# A helical minibinder at the surface of a MarR family regulator

The starting design is a 67-residue minibinder that lays two helices against its target, a MarR family transcriptional regulator from Burkholderiales. All structures and binding outcomes described here come from computation, not measurement.

Target sequence: MTTQPEKNSAYLKFLNLVKALREMPTFPVMDATEERLLHHLESAWMAGKQVTVLEAMQLDAETSPATVHRRLKTLRKKGLITLTVDESDNRVKYVSATALATEYFAQLNNALIAATKGT

Starting design: GISAKLRRKLAKLEREWEKVARPADAKFDRLMKSGKSTKAEQLAALRRIELIDDEYEVKEDRLIAAD

In silico complex, binder last:
């Protein structure tokens, strides 16, 4: 059975839109580990979780906790996350999305919608 | 654009950092993967990594500023 090019074009359109998004000067360049970590964080945040730095260390099973910690630092320097200290225990820090990260994920969602609607 | 002299100093600093950071990383990784470590032990090991990295960032910044 021969598939129609149109079915593959929606997927390719999405991939091209994401590539264009990541090349915008608005968004910082991320390495593969940073990107996976940010997406793991988004998944936890969308599930309503408040994520500590220690909990973030275990979100990506394929990356050592020490490496993840350093990528949290670079994500923060790139303006994609912020850290807040727990009011009752200053050793505990929470990882939150910045407005930049929120916009990044909103644009990814918009790209998916645009690619699938075809209008 | 950085000078060759600065590049050599930064490379030396990075090697010094790696010698101190590698065992701290290994300890932290072991504690995080252990089912028996306490949260206090994990936080202390993480703080050690943070202090190492912060110290070398200051040294790096001073080298760049002096060049």
């Amino acid at each position: 059975m021969t598939t129609q090019p149109e079915k593959n074009s929606a997927y390719l359109k999405f991939l091209n839109l994401v590539k264009a998004l990541r090349e915008m000067p608005t968004f910082p360049v991320m390495d593969a580990t940073e990107e996976r970590l940010l997406h793991h964080l988004e998944s936890a945040w969308m599930a309503g979780k408040q994520v500590t730095v220690l909990e973030a260390m275990q979100l990506d099973a394929e990356t050592s906790p020490a490496t993840v910690h350093r990528r949290l630092k670079t994500l923060r320097k790139k303006g994609l996350i912020t850290l807040t200290v727990d009011e009752s225990d200053n050793r505990v820090k929470y990882v939150s999305a910045t407005a930049l990260a929120t916009e990044y994920f909103a644009q990814l969602n918009n790209a998916l919608i645009a690619a699938t609607k075809g209008t | 654009g950085i000078s060759a002299k600065l590049r050599r100093k930064l490379a030396k600093l990075e090697r010094e950092w790696e010698k101190v950071a590698r065992p701290a990383d290994a300890k932290f990784d072991r504690l995080m993967k252990s089912g028996k470590s306490t949260k206090a032990e994990q936080l202390a090991a993480l703080r050690r990594i943070e202090l190492i990295d912060d110290e070398y960032e200051v040294k790096e910044d001073r080298l760049i500023a002096a060049d």

On binder helix 1, Phe28 and Met32 cover a nonpolar target patch formed by Leu54, Met57 and Pro65, while Asp29 hydrogen-bonds to the backbone of target Ala66. Binder Trp17 lies against target Arg70, which forms salt bridges with binder Asp25 and Asp53. Helix 2 runs from target Leu54 past His69 to Lys73 and Lys77.

Each step applies a set of replacements to the incumbent, the best design so far. Because replacements arrive together, their individual roles can only be inferred.

## The contacts around target Arg70 and Leu54

Step 1, W17R/L43Y, is predicted to boost binding. On helix 2, Tyr43 keeps the leucine's contact with target Leu54 and also reaches target Arg91. On helix 1, Arg17 rests against target Arg70 as the tryptophan did, although like charges now lie close together. The tyrosine's longer reach may outweigh that repulsion. Both replacements enter the incumbent.

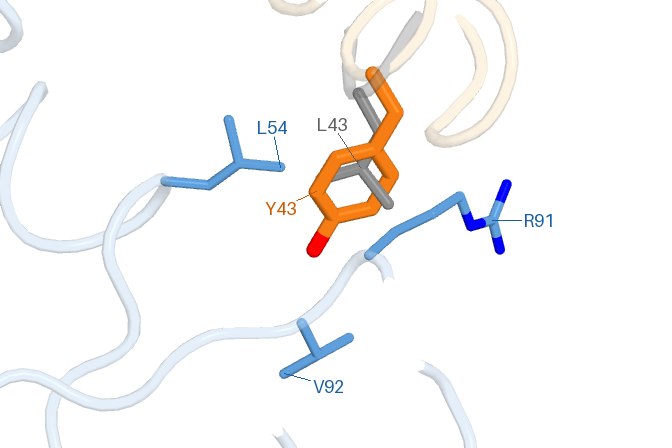
L43Y is shown with target Leu54, Arg91 and Val92, with the old side chain in gray, the new one in orange and target residues in blue. Here and below, any dashes link polar atoms that lie close in one sampled model; the text follows the consensus of the predictions, so the two can differ.

In step 2, D25W/L46S/D53Q is predicted to diminish binding. Trp25 spreads across target Met57, Pro65, Ala66 and His69, but both aspartate salt bridges to target Arg70 disappear. Ser46 only grazes target Met57, where leucine made fuller contact, and the binder shifts. The added aromatic surface apparently fails to repay these losses, and the incumbent stands.

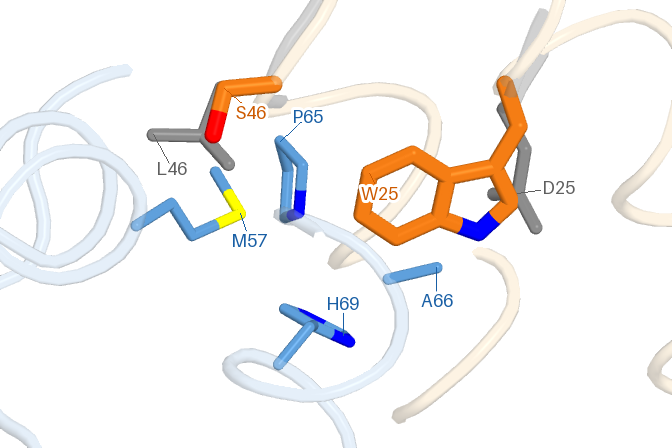
D25W/L46S appears beside target Met57, Pro65, Ala66 and His69, with the old binder overlaid on the new pose.

Predicted binding also diminishes with D53Y/E57Q in step 3. Tyr53 lies along target Arg70 and Lys73 but cannot form the aspartate's salt bridge, while Gln57 gives up those to target Lys73 and Lys77. Removing acids from this stretch of helix 2 plausibly weakens its match to a basic surface. Neither replacement is kept.

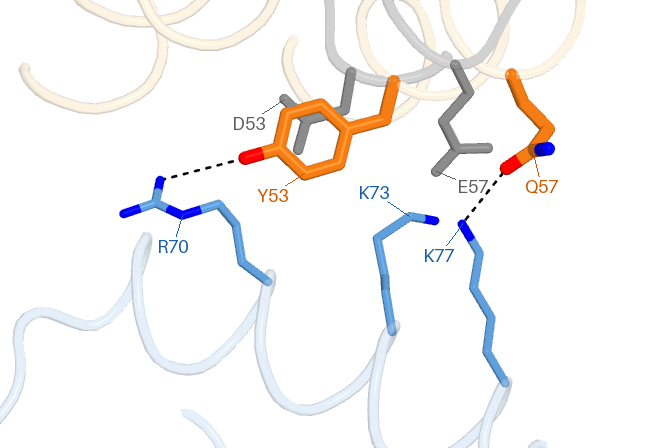
D53Y/E57Q is drawn with target Arg70, Lys73 and Lys77.

## The surface around target Pro65 and Ala66

Step 4, D25Q/D29N, leaves predicted binding about the same, so the incumbent stays. Gln25 still touches target Ala66, and Asn29 preserves the hydrogen bond to its backbone. The salt bridge from position 25 to target Arg70 is lost, but binder Glu14 takes up that pairing, which may compensate.

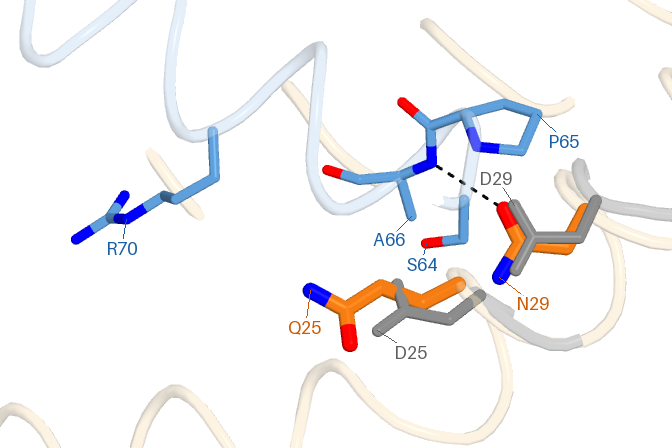
D25Q/D29N is shown near target Ser64, Pro65, Ala66 and Arg70.

M32F/L46Q/E50Y, in step 5, is predicted to diminish binding sharply and is dropped. In the incumbent, Met32 touches target Leu54, Gln58 and Pro65, Leu46 meets target Met57 and His69, and Glu50 leans on the same histidine. The variant cannot be placed reliably on the target, so there are no new contacts to explain the loss.

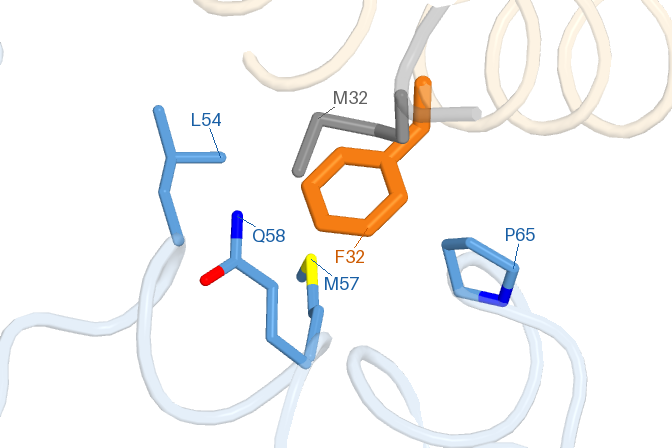
M32F is drawn with target Leu54, Met57, Gln58 and Pro65.

Step 6 introduces D29N/D53N/E55K, which is predicted to boost binding. Asn53 trades the salt bridge with target Arg70 for a hydrogen bond to the backbone of target Ala66. Asn29 lets go of that backbone but stays against target Pro65, and position 55 has no lasting target contact before or after. The binder shifts: its Glu14 pairs with target Arg70, while its Arg17 and Asp25 hydrogen-bond to target Thr67 and Ser64, respectively.

An amide can donate a hydrogen bond where a carboxylate cannot, which may support this arrangement. D29N also appears in the neutral step 4, hinting at a role for Asn53 without isolating it. All three replacements are carried forward.

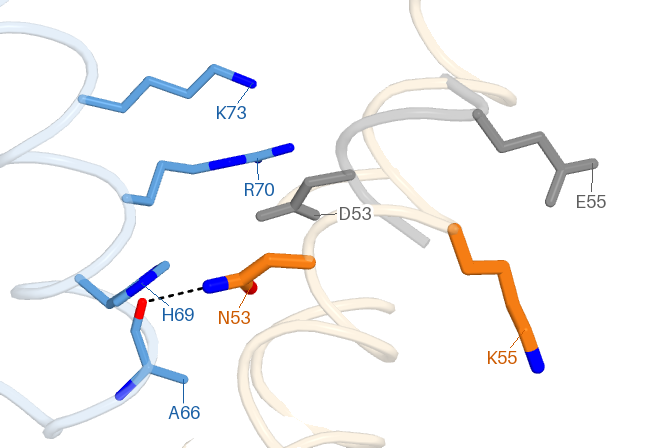
D53N/E55K appears with target Ala66, His69, Arg70 and Lys73.

With E18L/M32I in step 7, predicted binding is essentially unchanged. Position 18 on helix 1 only brushes target Thr67, whether as glutamate or leucine. Ile32 keeps the methionine's contact with target Gln58 but not with Leu54, an apparently affordable loss. The incumbent is retained.

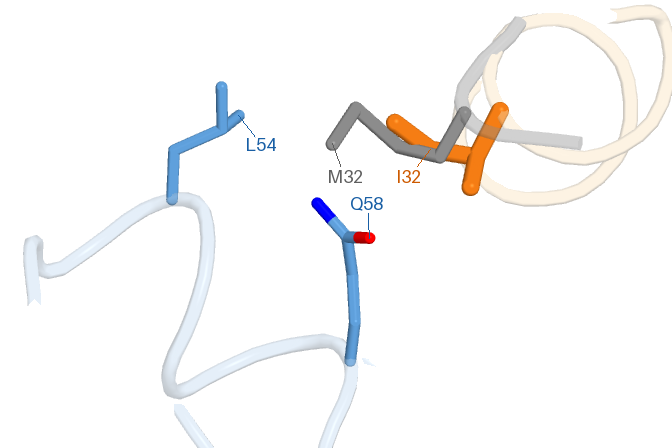
M32I is shown beside target Leu54 and Gln58.

## The target loops and their neighboring helices

Step 8, N29E/K39R, has little effect on predicted binding and is not adopted. Glu29 touches target Pro65 as the asparagine did. On helix 2, Arg39 conserves the positive charge and the salt bridge to target loop residue Asp89, and its added contact with target Arg91 brings no evident benefit.

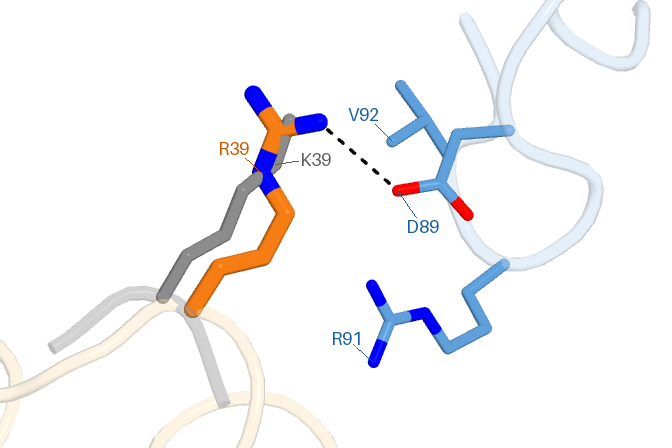
K39R is drawn with target Asp89, Arg91 and Val92.

Predicted binding holds steady for D25N/N29A/K39E in step 9. Asn25 loses the hydrogen bond to target Ser64 but keeps the one to the Ala66 backbone, and Ala29 withdraws from target Pro65. Glu39 puts a like charge beside target Asp89, suggesting that the former salt bridge contributes little. The incumbent remains.

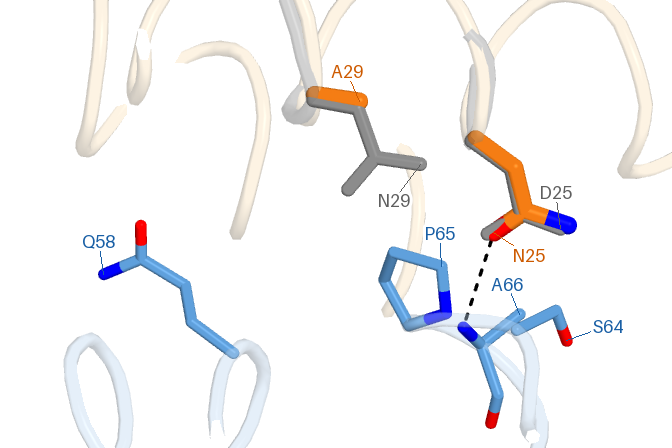
D25N/N29A appears near target Gln58, Ser64, Pro65 and Ala66.

In step 10, R17K/I49Y is predicted to diminish binding greatly and is discarded. Lys17 keeps the unfavorable charge near target Arg70 but loses the arginine's packing there and its hydrogen bond to target Thr67. On helix 2, Tyr49 adds target Pro65 to the isoleucine's contacts with Met57, Ala66 and His69, while binder Asp25 loses its bond to target Ser64. Crowding by the ring, loss of the guanidinium group, or both could be responsible.

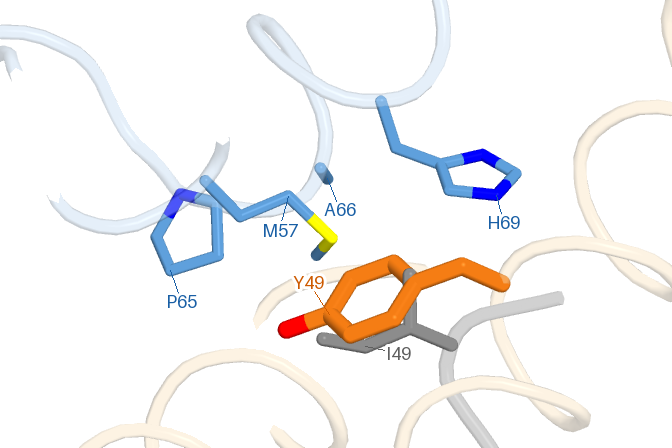
I49Y is shown with target Met57, Pro65, Ala66 and His69.

## The nonpolar patch and its polar borders

N29Y/M32L, in step 11, makes no appreciable difference to predicted binding. Leu32 reproduces the methionine's contacts with target Leu54 and Gln58, as suits a nonpolar residue of similar size. Tyr29 leaves target Pro65 and finds no stable partner, seemingly at little cost. Neither is retained.

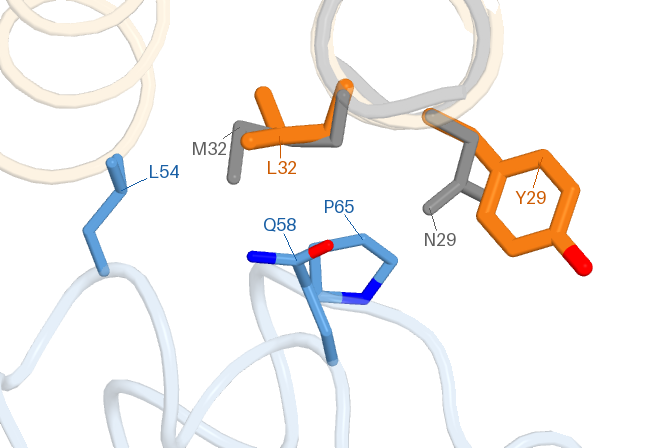
N29Y/M32L is drawn beside target Leu54, Gln58 and Pro65.

Step 12, F28I/N29R, leaves predicted binding level with the incumbent, which stays. The smaller Ile28 holds target Leu54 and Pro65 but no longer reaches Met57. Arg29 remains against target Pro65 and adds a hydrogen bond to the backbone of target Thr63. These changes may be minor, or they may cancel.

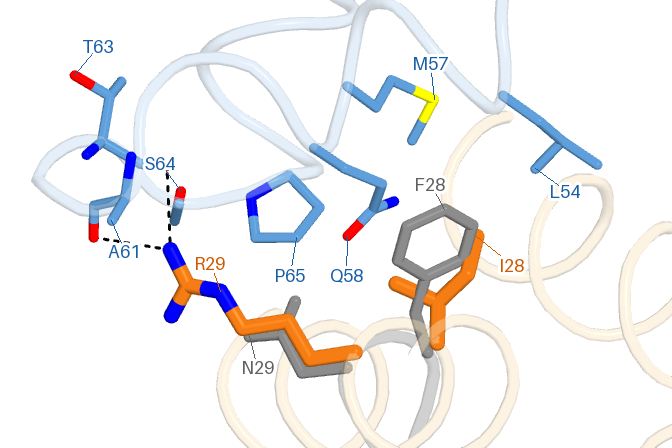
F28I/N29R appears with target residues including Leu54, Met57, Thr63 and Pro65.

For step 13, D25V/F28L/Q42W is predicted to diminish binding substantially. Val25 stays against target Pro65 and Ala66, but its side chain cannot make the aspartate's hydrogen bonds. Leu28 retains only target Leu54, which Trp42 on helix 2 touches as glutamine did, and binder Met32 loses its hold on target Leu54 and Gln58. Lost polar anchoring and thinner coverage of the patch are both plausible causes. The set is rejected.

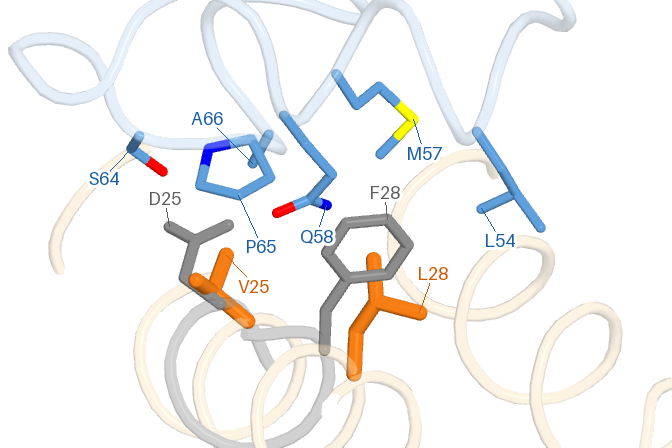
D25V/F28L is shown with target Leu54, Met57, Gln58, Ser64, Pro65 and Ala66.

Predicted binding diminishes steeply with N29D/Y43K/E60K in step 14. Lys43 keeps target Leu54 but loses the tyrosine's contacts with target Arg91 and Val92. Farther along helix 2, Lys60 exchanges a salt bridge to target Arg70 for a like charge near target Lys77. Asp29 regains the backbone bond to target Ala66, yet the binder shifts and loses its bonds to target Ser64 and Thr67. The new lysines probably suit these basic surroundings poorly, and the incumbent stands.

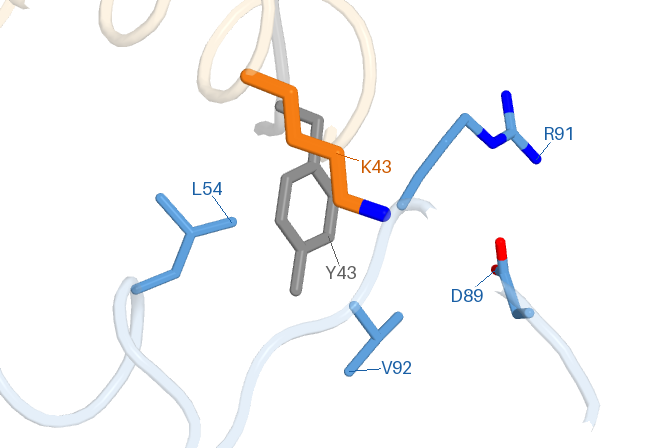
Y43K is drawn with target Leu54, Asp89, Arg91 and Val92.

Step 15, E14H/Q42F/N53Y, is predicted to diminish binding severely and is set aside. It removes the acid paired with target Arg70, the glutamine against target Leu54 and the amide bonded to the target Ala66 backbone. Rings may fit these sites badly, but no dependable binding arrangement emerges, so the cause remains unresolved.

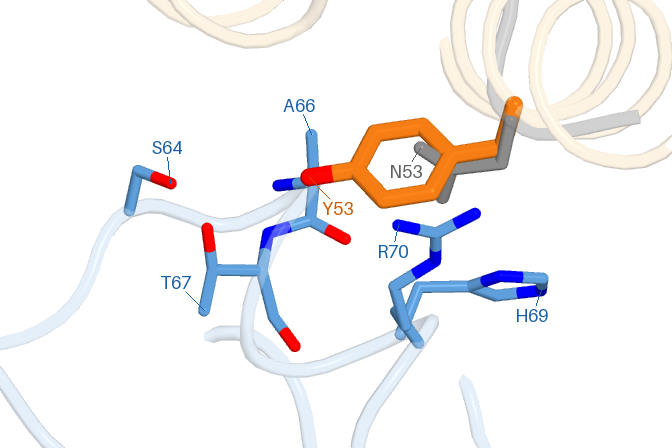
N53Y appears with target Ser64, Ala66, Thr67, His69 and Arg70, with the variant overlaid on the earlier design's pose.

In step 16, E14D/F28W/Q42M is roughly neutral for predicted binding. The shorter Asp14 pairs with target Arg71 instead of Arg70. Trp28 covers target Leu54, Met57 and Pro65 as phenylalanine did, and Met42 stays on target Leu54. Each seems to fill its predecessor's role, and none is carried forward.

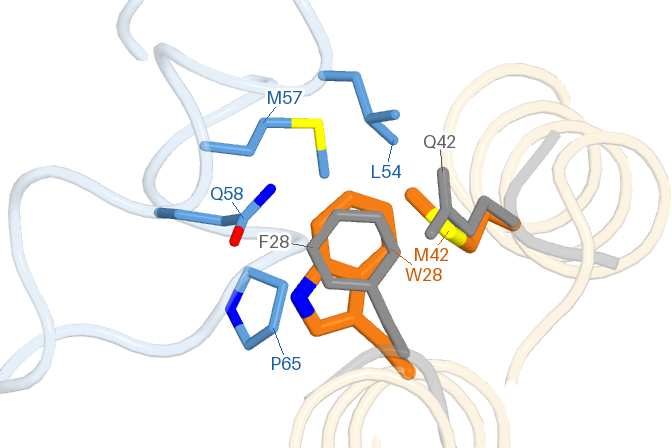
F28W/Q42M is shown beside target Leu54, Met57, Gln58 and Pro65.

A40E/L46E/E50L, in step 17, leaves predicted binding much as it was. On helix 2, Glu40 forms a salt bridge with target Arg91, which alanine scarcely reached. Glu46 keeps the leucine's contacts with target Leu54 and Met57 and hydrogen-bonds to target His69, which Leu50 still touches. Binder Lys39 and Tyr43 lose target Asp89 and Val92, respectively, perhaps offsetting the gains. The incumbent is unchanged.

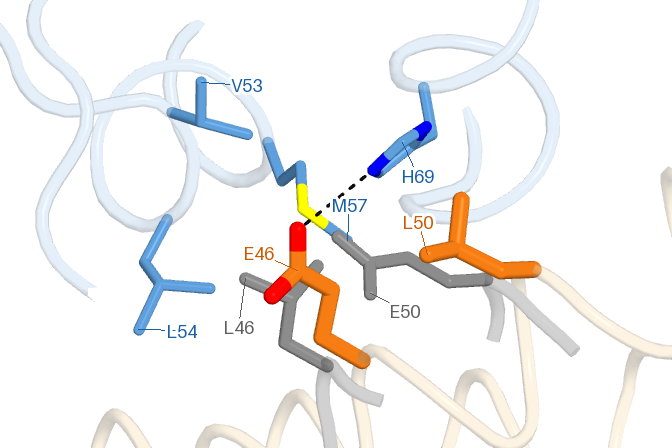
L46E/E50L is drawn with target Val53, Leu54, Met57 and His69.

## The whole interface

The best design overall comes from step 6 and carries W17R/D29N/L43Y/D53N/E55K. Together these replacements are predicted to boost binding greatly over the start, and the interface is modeled with confidence.

Final design: GISAKLRRKLAKLEREREKVARPADAKFNRLMKSGKSTKAEQYAALRRIELINDKYEVKEDRLIAAD

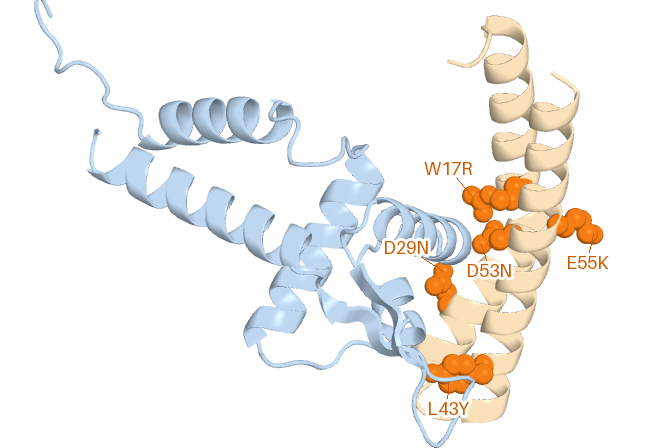
The final complex shows the target in pale blue and the binder in pale orange, with side chains that differ from the start as orange spheres.

The predictions favor a binder that covers target Leu54, Met57 and Pro65 with nonpolar surface, here supplied by binder Phe28, Met32, Leu46 and Ile49. Binder Tyr43 extends that coverage to target Arg91 and Val92. Position 28 tolerates tryptophan or isoleucine, and position 32 leucine or isoleucine. Position 46 accepts a glutamate that preserves its packing.

Around the patch, they favor hydrogen-bonding side chains at binder positions 25 and 53, here aspartate and asparagine, directed at the target Ala66 backbone. Binder Arg17 reaches target Thr67, and acids at binder positions 14, 57 and 60 meet target Arg70 and Lys73. Binder positions 29 and 39 are comparatively permissive.

The predictions disfavor sets that put nonpolar residues at binder position 25, aromatic rings at 32, 42, 49, 50 or 53, or lysine at 17, 43 or 60. Each of these occurs only alongside other replacements, so they are cautions rather than isolated effects.